# A minibinder against a UPF0149 family protein

The starting design is a helical minibinder of 66 residues, set against a largely helical surface of a UPF0149 family protein from Gammaproteobacteria. Every complex described here is a computed model, and every binding outcome is a prediction drawn from such models.

Target sequence: MNEEIRYDDINSALQRLSLTMDAAELHGTFCGRLSSGQGSEESQWMRELIGERDEANLQARDDVMLIAKLLGAMVEQLNDAELHFQLLLPEEVSLVERTEALAAWCEGFLYGYGIAVANRKENPGETERELLQDLMEISRASFDGEESDEDEMDFIQIVEHIRMGALLLYEETHPALATPVNPQLH

Starting binder: MKKFKISRKLLKLFIYFFFYRLKRFGSDSDEEDEEIFKKLIELYDNGGSNDEIFQLFIDYLRKKRR

Co-folded model of the target and the binder:
Amino acid sequence: MNEEIRYDDINSALQRLSLTMDAAELHGTFCGRLSSGQGSEESQWMRELIGERDEANLQARDDVMLIAKLLGAMVEQLNDAELHFQLLLPEEVSLVERTEALAAWCEGFLYGYGIAVANRKENPGETERELLQDLMEISRASFDGEESDEDEMDFIQIVEHIRMGALLLYEETHPALATPVNPQLH
Amino acid sequence: MKKFKISRKLLKLFIYFFFYRLKRFGSDSDEEDEEIFKKLIELYDNGGSNDEIFQLFIDYLRKKRR
Repeated sequence: MNEEIRYDDINSALQRLSLTMDAAELHGTFCGRLSSGQGSEESQWMRELIGERDEANLQARDDVMLIAKLLGAMVEQLNDAELHFQLLLPEEVSLVERTEALAAWCEGFLYGYGIAVANRKENPGETERELLQDLMEISRASFDGEESDEDEMDFIQIVEHIRMGALLLYEETHPALATPVNPQLH
Repeated sequence: MKKFKISRKLLKLFIYFFFYRLKRFGSDSDEEDEEIFKKLIELYDNGGSNDEIFQLFIDYLRKKRR
């Protein structure tokens, strides 16, 4: 169950299922829903996202199961004591393409977060507002063709900013439910 | 618009959040982890640049993530 789930495999599954989002957007959307305090099960969101499928279609079953596995792994990673959560992004493509995927991830996050908070009556805290604003700024970012070493380092910084931000938002909405993945210290 | 920069407040919050969680719940914490934490906080408290501190933190995070 701890196999690495690859961006391309999820993206292909989404395309075969005729879903209009890519793997980064999917991963970001579910992460946004969870970080907002709407603790949706992955199975519940899967039903909302995918709908009913013909069980006789073995490829569709495998594609749905792969996506469910990804979302379950995300929940485990967000609860991980050593914060091993990673954004699902393509790796063997240009910096421009990786930046576009990162923007899609951030748009997904904001969409999932926004749907969840639409029912919330409390005003967001200062940190929450700042992180959401940062995600909006990053979702509009683009690179126009220069792929220097400095640009690669900038990309890494932005990804880590988003990763730590998502983890922090998740922690603020799940402090009583955070259980160490490694129980050795308890 | 294109050069996104971490705020001073968020930088400190990320560092404290990660290391306190690592120390409280992590199984891989060691002396190097504590020394890096102290260095990051010293640089922060002594007016070190956000970019330098964040890059040092990121370098550590990438090394730790294996």

The binder's first helix lays L10, F14 and F17 along a hydrophobic patch that includes target L131, M164 and L168, while its R21 pairs with target E171. From the N-terminal loop, binder F4 reaches target I138 and H161. The third helix sets F54 and I58 against target Q157. Each trial mutates the best binder so far, called the parent.

## The first helix and its flanks

In trial 1, the K9H/I58V variant is predicted to perform better against the target than the starting design, and becomes the parent. Position 9 trades a salt bridge with target E126 for a hydrogen bond to T127, while the smaller valine still meets Q157 and E160. Binder L13 and L61 gain contact with target T127 and M164, respectively. This suggests closer seating, though neither mutation can be credited alone.

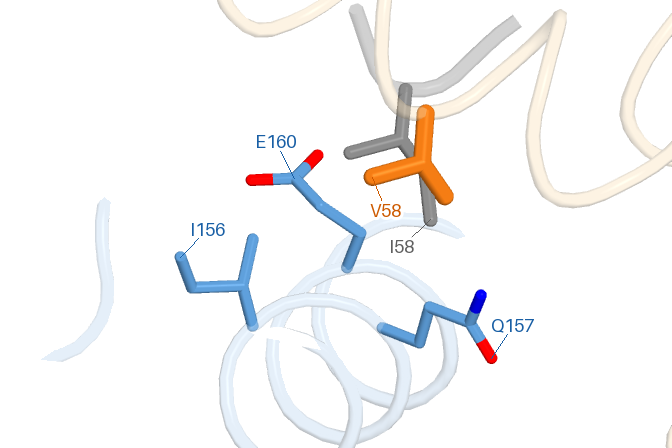
I58V beside target I156, Q157 and E160, with the old side chain gray, the new one orange and target residues blue. Each close-up shows one of several predicted models, with close polar atoms joined by dashes; a bond that most other predictions lack is treated as absent in the text.

As far as predicted binding goes, K3R/F4L in trial 2 is neutral, and the parent stays. Arginine leaves target D154 and only grazes E137. Leucine loses target E137 and I158 but retains D134, I138 and H161, so a smaller hydrophobic group may suffice here.

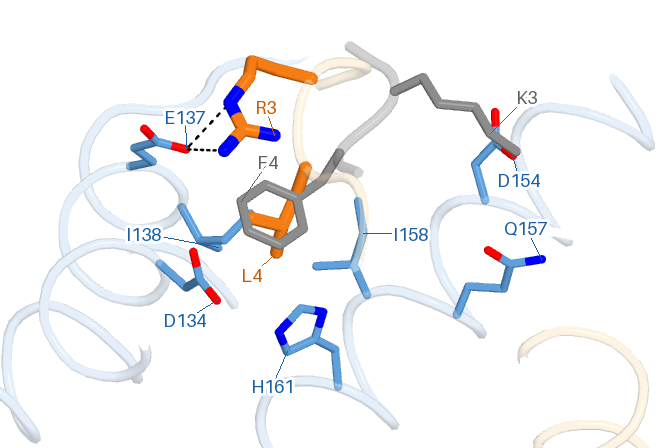
F4L and K3R near target D134, E137, I138, D154 and H161.

For I6M/F17Y in trial 3, the prediction is greatly weakened binding relative to the parent. Methionine keeps target H161, and tyrosine keeps the old ring's partners while adding L83. Binder L61 loses target M164, and binder F54 gains E160. Placing a hydroxyl among nonpolar side chains may be costly, but the contacts alone do not explain so large a drop.

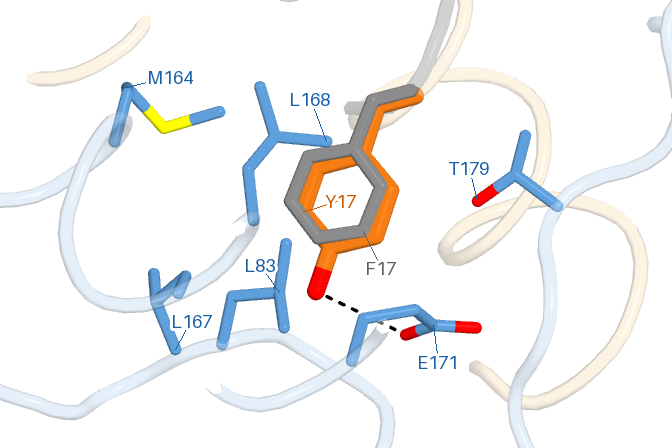
F17Y among target L83, M164, L167, L168 and E171.

The Y20F/R21D variant of trial 4 is expected to perform far worse than the parent. Binder Y20 has no consistent partner in the parent, whereas R21 hydrogen-bonds to the target's D80 backbone, lies against L83 and pairs with E171. The variant cannot be placed reliably. A likely cause is aspartate, which is short and would repel the glutamate that arginine attracts.

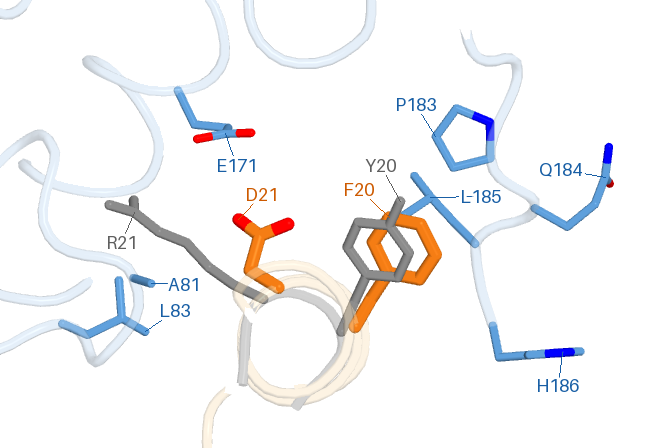
R21D and Y20F, laid onto the parent's pose, near target L83, E171 and L185.

## The third helix and the N-terminal loop

In trial 5, K3G/F54W is beneficial to predicted binding and is carried forward. Glycine gives up the contact with target D154, while tryptophan retains Q157 and H161 and adds E160. Binder M1 also reaches target L102. The broader ring may cover the target helix more fully, and glycine may let the N-terminus settle, but the two effects are not separated.

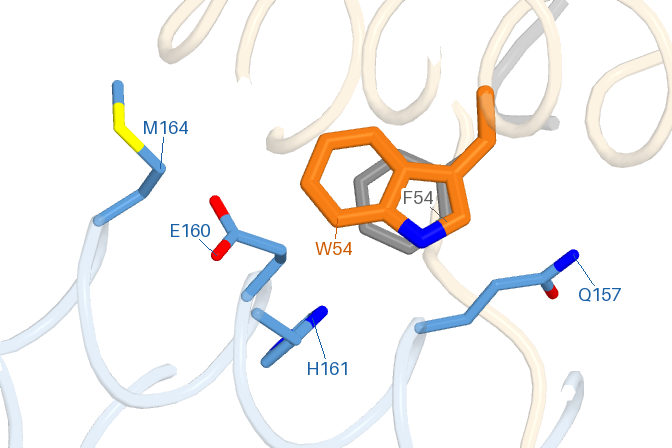
F54W against target Q157, E160, H161 and M164.

With K2I/R24M in trial 6, modeled binding is greatly weakened. In the parent, K2 only brushes target F143 and D151, and R24 has no lasting contact, yet the variant finds no dependable binding position. The contacts do not explain this, although removing two positive charges could reduce attraction to an acidic target.

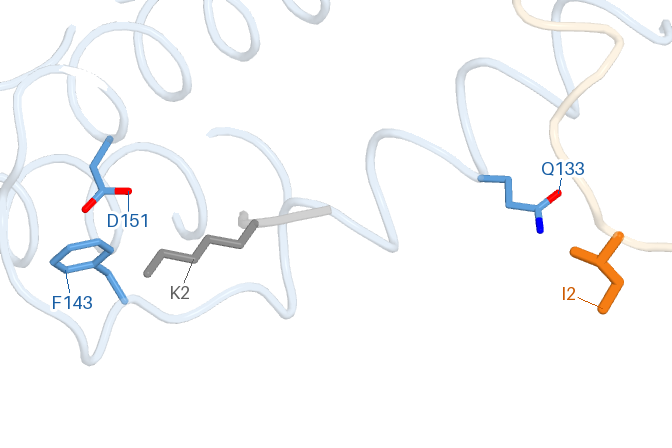
K2I, laid onto the parent's pose, near target Q133, F143 and D151.

## The target's A81 loop and the hydrophobic patches

The F25L/D28N variant of trial 7 is predicted to perform on par with the parent, which is retained. Leucine rests on target A81 as phenylalanine does. Asparagine removes a negative charge beside target E82 but loses a backbone hydrogen bond to it, while binder R21 gains one to the target's L78 backbone. These changes may roughly cancel.

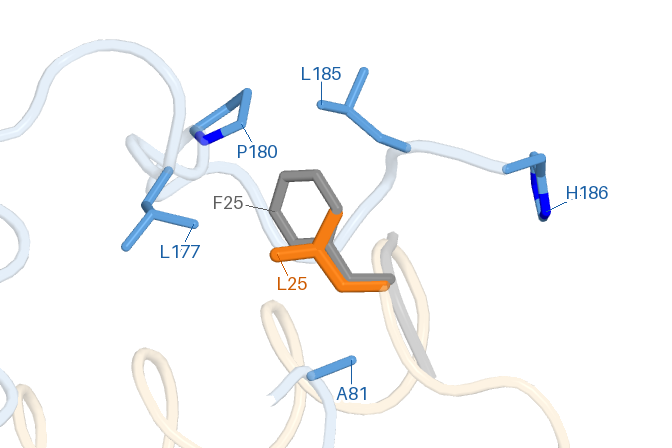
F25L near target A81, L177, P180 and L185.

For predicted binding, F17Y/R21F in trial 8 is strongly detrimental. The parent's F17 sits on the patch around target M164 and L168, with R21 bridging to E171, but the variant's placement is uncertain. Phenylalanine cannot supply arginine's salt bridge or side-chain hydrogen bond, and tyrosine at 17 again accompanies a large loss, so both may contribute.

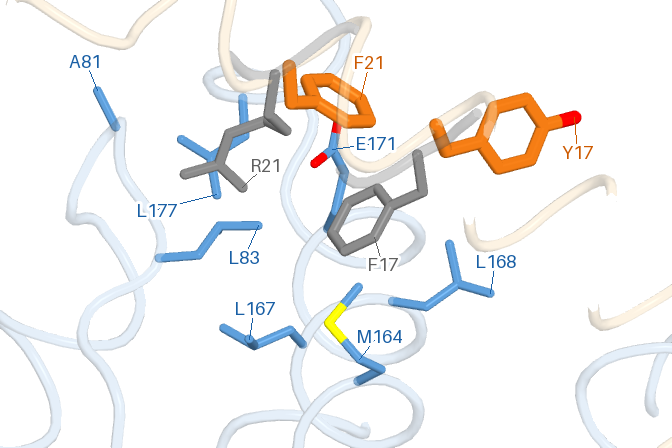
R21F and F17Y, laid onto the parent's pose, by target L83, M164, L168 and E171.

The prediction for M1F/W54Q in trial 9 is much weaker binding than the parent's. Binder M1 nestles among target T99, L102, I138, A141, F155 and I158, and W54 covers Q157, E160 and H161. No reliable complex emerges for the variant. A rigid ring may fit the first site poorly, or glutamine may offer too little surface at the second.

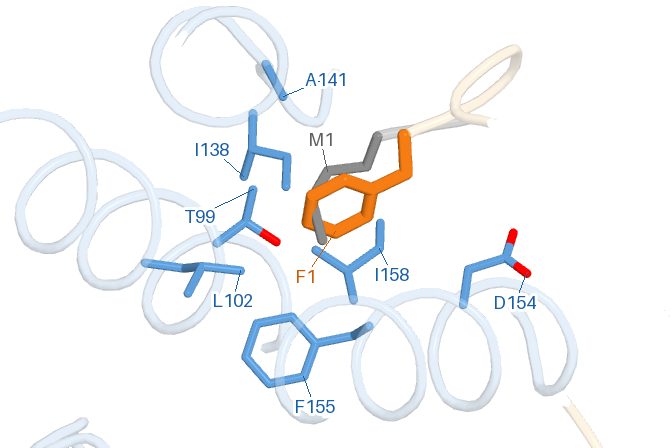
M1F among target T99, L102, I138, A141, F155 and I158.

In trial 10, the L22M/R24D variant is expected to perform worse than the parent. Position 22 shifts a glancing contact from target E82 to A81, and position 24 remains without a steady partner. Binder S27 loses its backbone hydrogen bond to target E82, although R21 gains one to the L78 backbone. The charge reversal may be unfavorable near this acidic surface, consistent with trial 6.

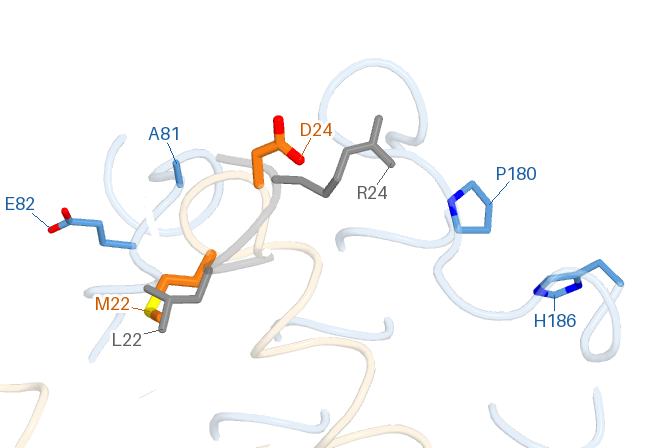
L22M and R24D near target A81, E82, P180 and H186.

As far as modeled binding goes, F14I/L22F in trial 11 is highly detrimental. Binder F14 spans target L131, H161, M164, G165 and L168, whereas isoleucine reaches only M164. Position 22 stays peripheral, skimming A81 in place of E82. Loss of the central ring is therefore the likelier cause, since a shorter, branched side chain cannot fill the same space.

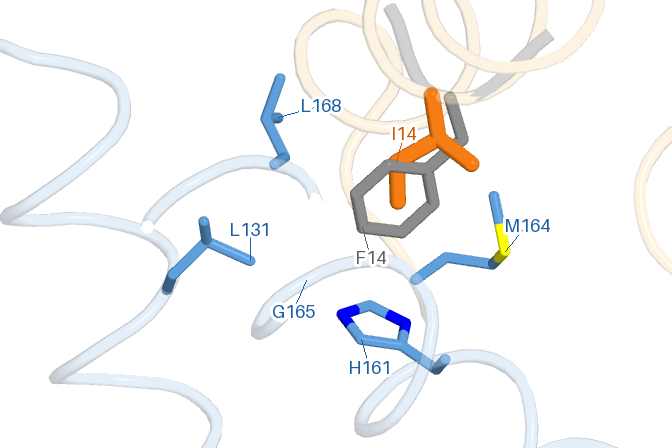
F14I among target L131, H161, M164, G165 and L168.

For F25M/W54S in trial 12, computed binding is greatly weakened. The parent's F25 touches target A81 and its W54 lies across Q157, E160 and H161, but the variant has no trustworthy pose to compare. Since position 25 accepts leucine in trial 7, suspicion falls on replacing the broad indole with a small, polar serine.

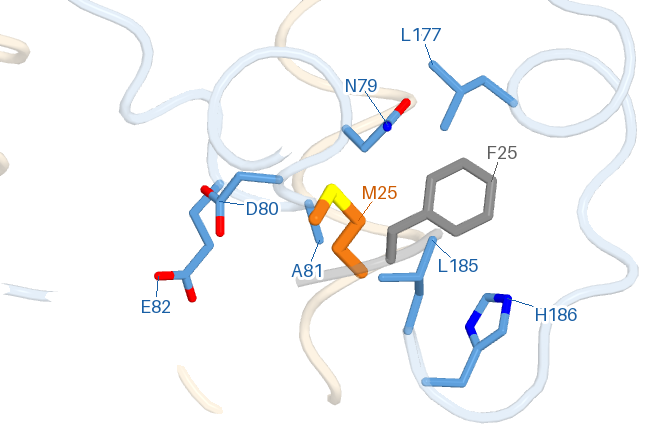
F25M, laid onto the parent's pose, near target D80, A81 and E82.

The F18M/S27Y variant of trial 13 is predicted to perform far worse than the parent. Methionine still meets target L83, but binder F17 loses it. Tyrosine leans on target A81 and E82, replacing a backbone hydrogen bond to E82 with a side-chain one, and binder R21 gains a bond to the L78 backbone. The added contacts may come at the expense of central packing.

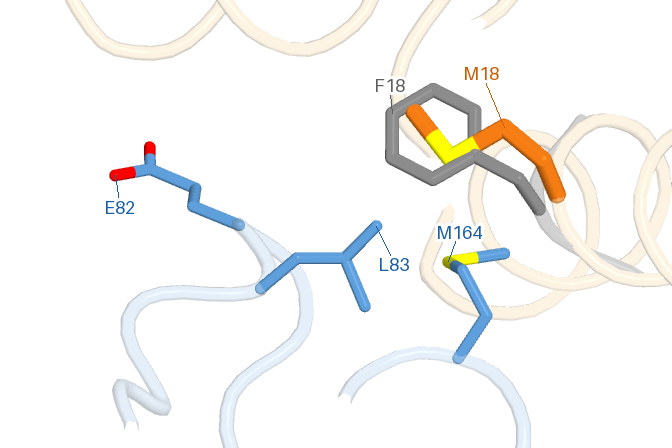
F18M beside target E82, L83 and M164.

## Along the first and third helices

In trial 14, R21M/Q55D is strongly detrimental to predicted binding. Methionine cannot reproduce arginine's polar links to target D80 and E171. Aspartate replaces a hydrogen-bond partner of target Q157 and adds negative charge facing an acidic protein. Either could explain why the variant lacks a well-defined position.

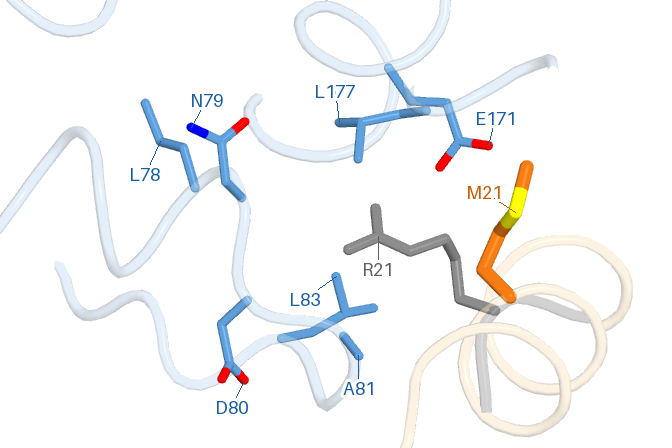
R21M, laid onto the parent's pose, near target D80, L83 and E171.

With F25L/R62M in trial 15, predicted binding is essentially unchanged, and the parent stays. Leucine again preserves contact with target A81, while methionine keeps I156 and adds E160. The nonpolar stem of R62 may be what matters there, and methionine can imitate it.

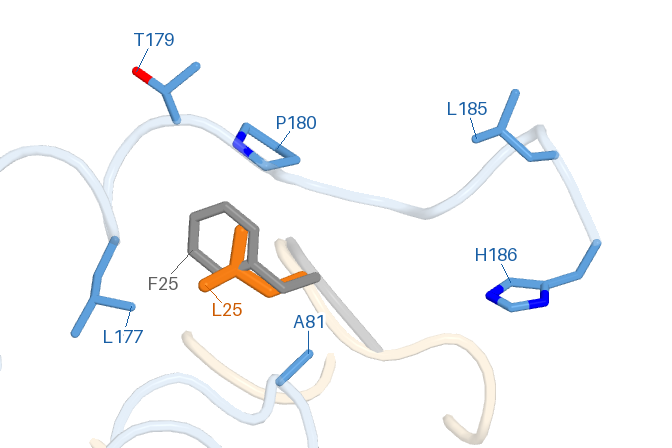
F25L with target A81, L177, T179 and P180.

The L10Y/R62F variant of trial 16 is expected to perform far worse than the parent. Binder L10 fits against target E130 and L131, and R62 against I156. With aromatic rings at both positions, no convincing arrangement is found. Tyrosine may crowd the central patch, though phenylalanine at 62 cannot be excluded as the cause.

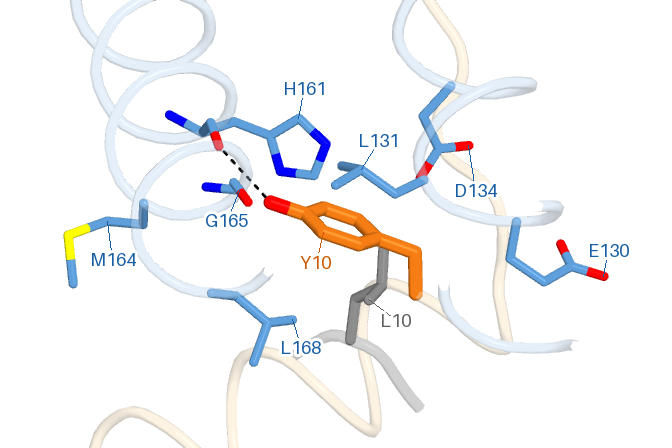
L10Y near target E130, L131, D134 and H161.

For predicted binding, L13M/Q55K in trial 17 is beneficial, and both mutations are kept. Methionine retains target L168 and releases T127, lysine rests against Q157 in place of a hydrogen bond, and binder H9 gains target E130. A flexible side chain at 13 or extra positive charge may help, but the contacts single out neither.

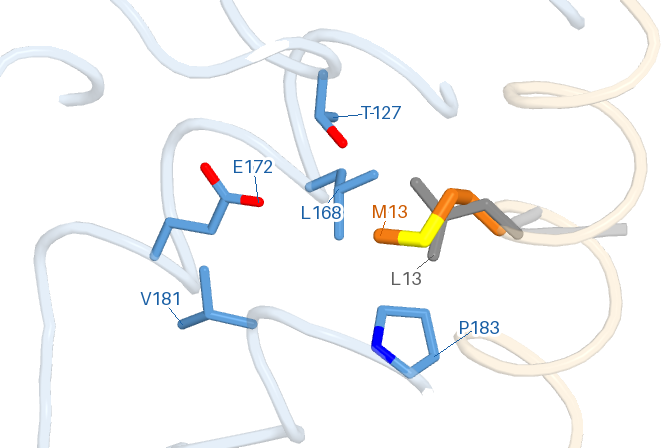
L13M near target T127, L168, E172 and V181.

## The interface as a whole

The best design carries K3G/K9H/L13M/F54W/Q55K/I58V. It is predicted to bind far better than the starting design, and its interface is modeled with confidence.

Final binder: MKGFKISRHLLKMFIYFFFYRLKRFGSDSDEEDEEIFKKLIELYDNGGSNDEIWKLFVDYLRKKRR

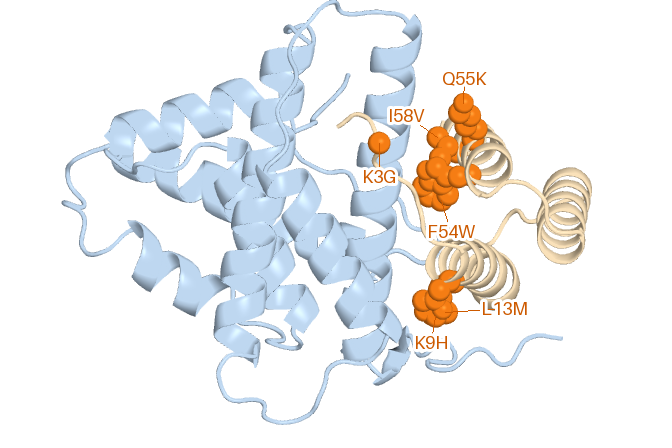
The final complex, with the target pale blue, the binder pale orange and side chains that differ from the start as orange spheres.

The predictions favor a hydrophobic face on the binder's first helix, with L10, F14 and F17 covering the patch around target L131, M164 and L168, and F18 beside L83. They favor arginine at 21 to link target D80 and E171, and a large aromatic at 54, with tryptophan in the best design, over Q157 and H161. Binder M1 and F4 extend the interface toward target I158. Positions 4 and 25 appear to accept leucine, and 62 methionine.

Because the mutations come in pairs, each preference is an inference. With that limit, the predictions argue against shrinking the rings at binder positions 14 and 54, placing tyrosine at 10, 17 or 27, replacing R21, or adding acidic residues that face this already acidic target.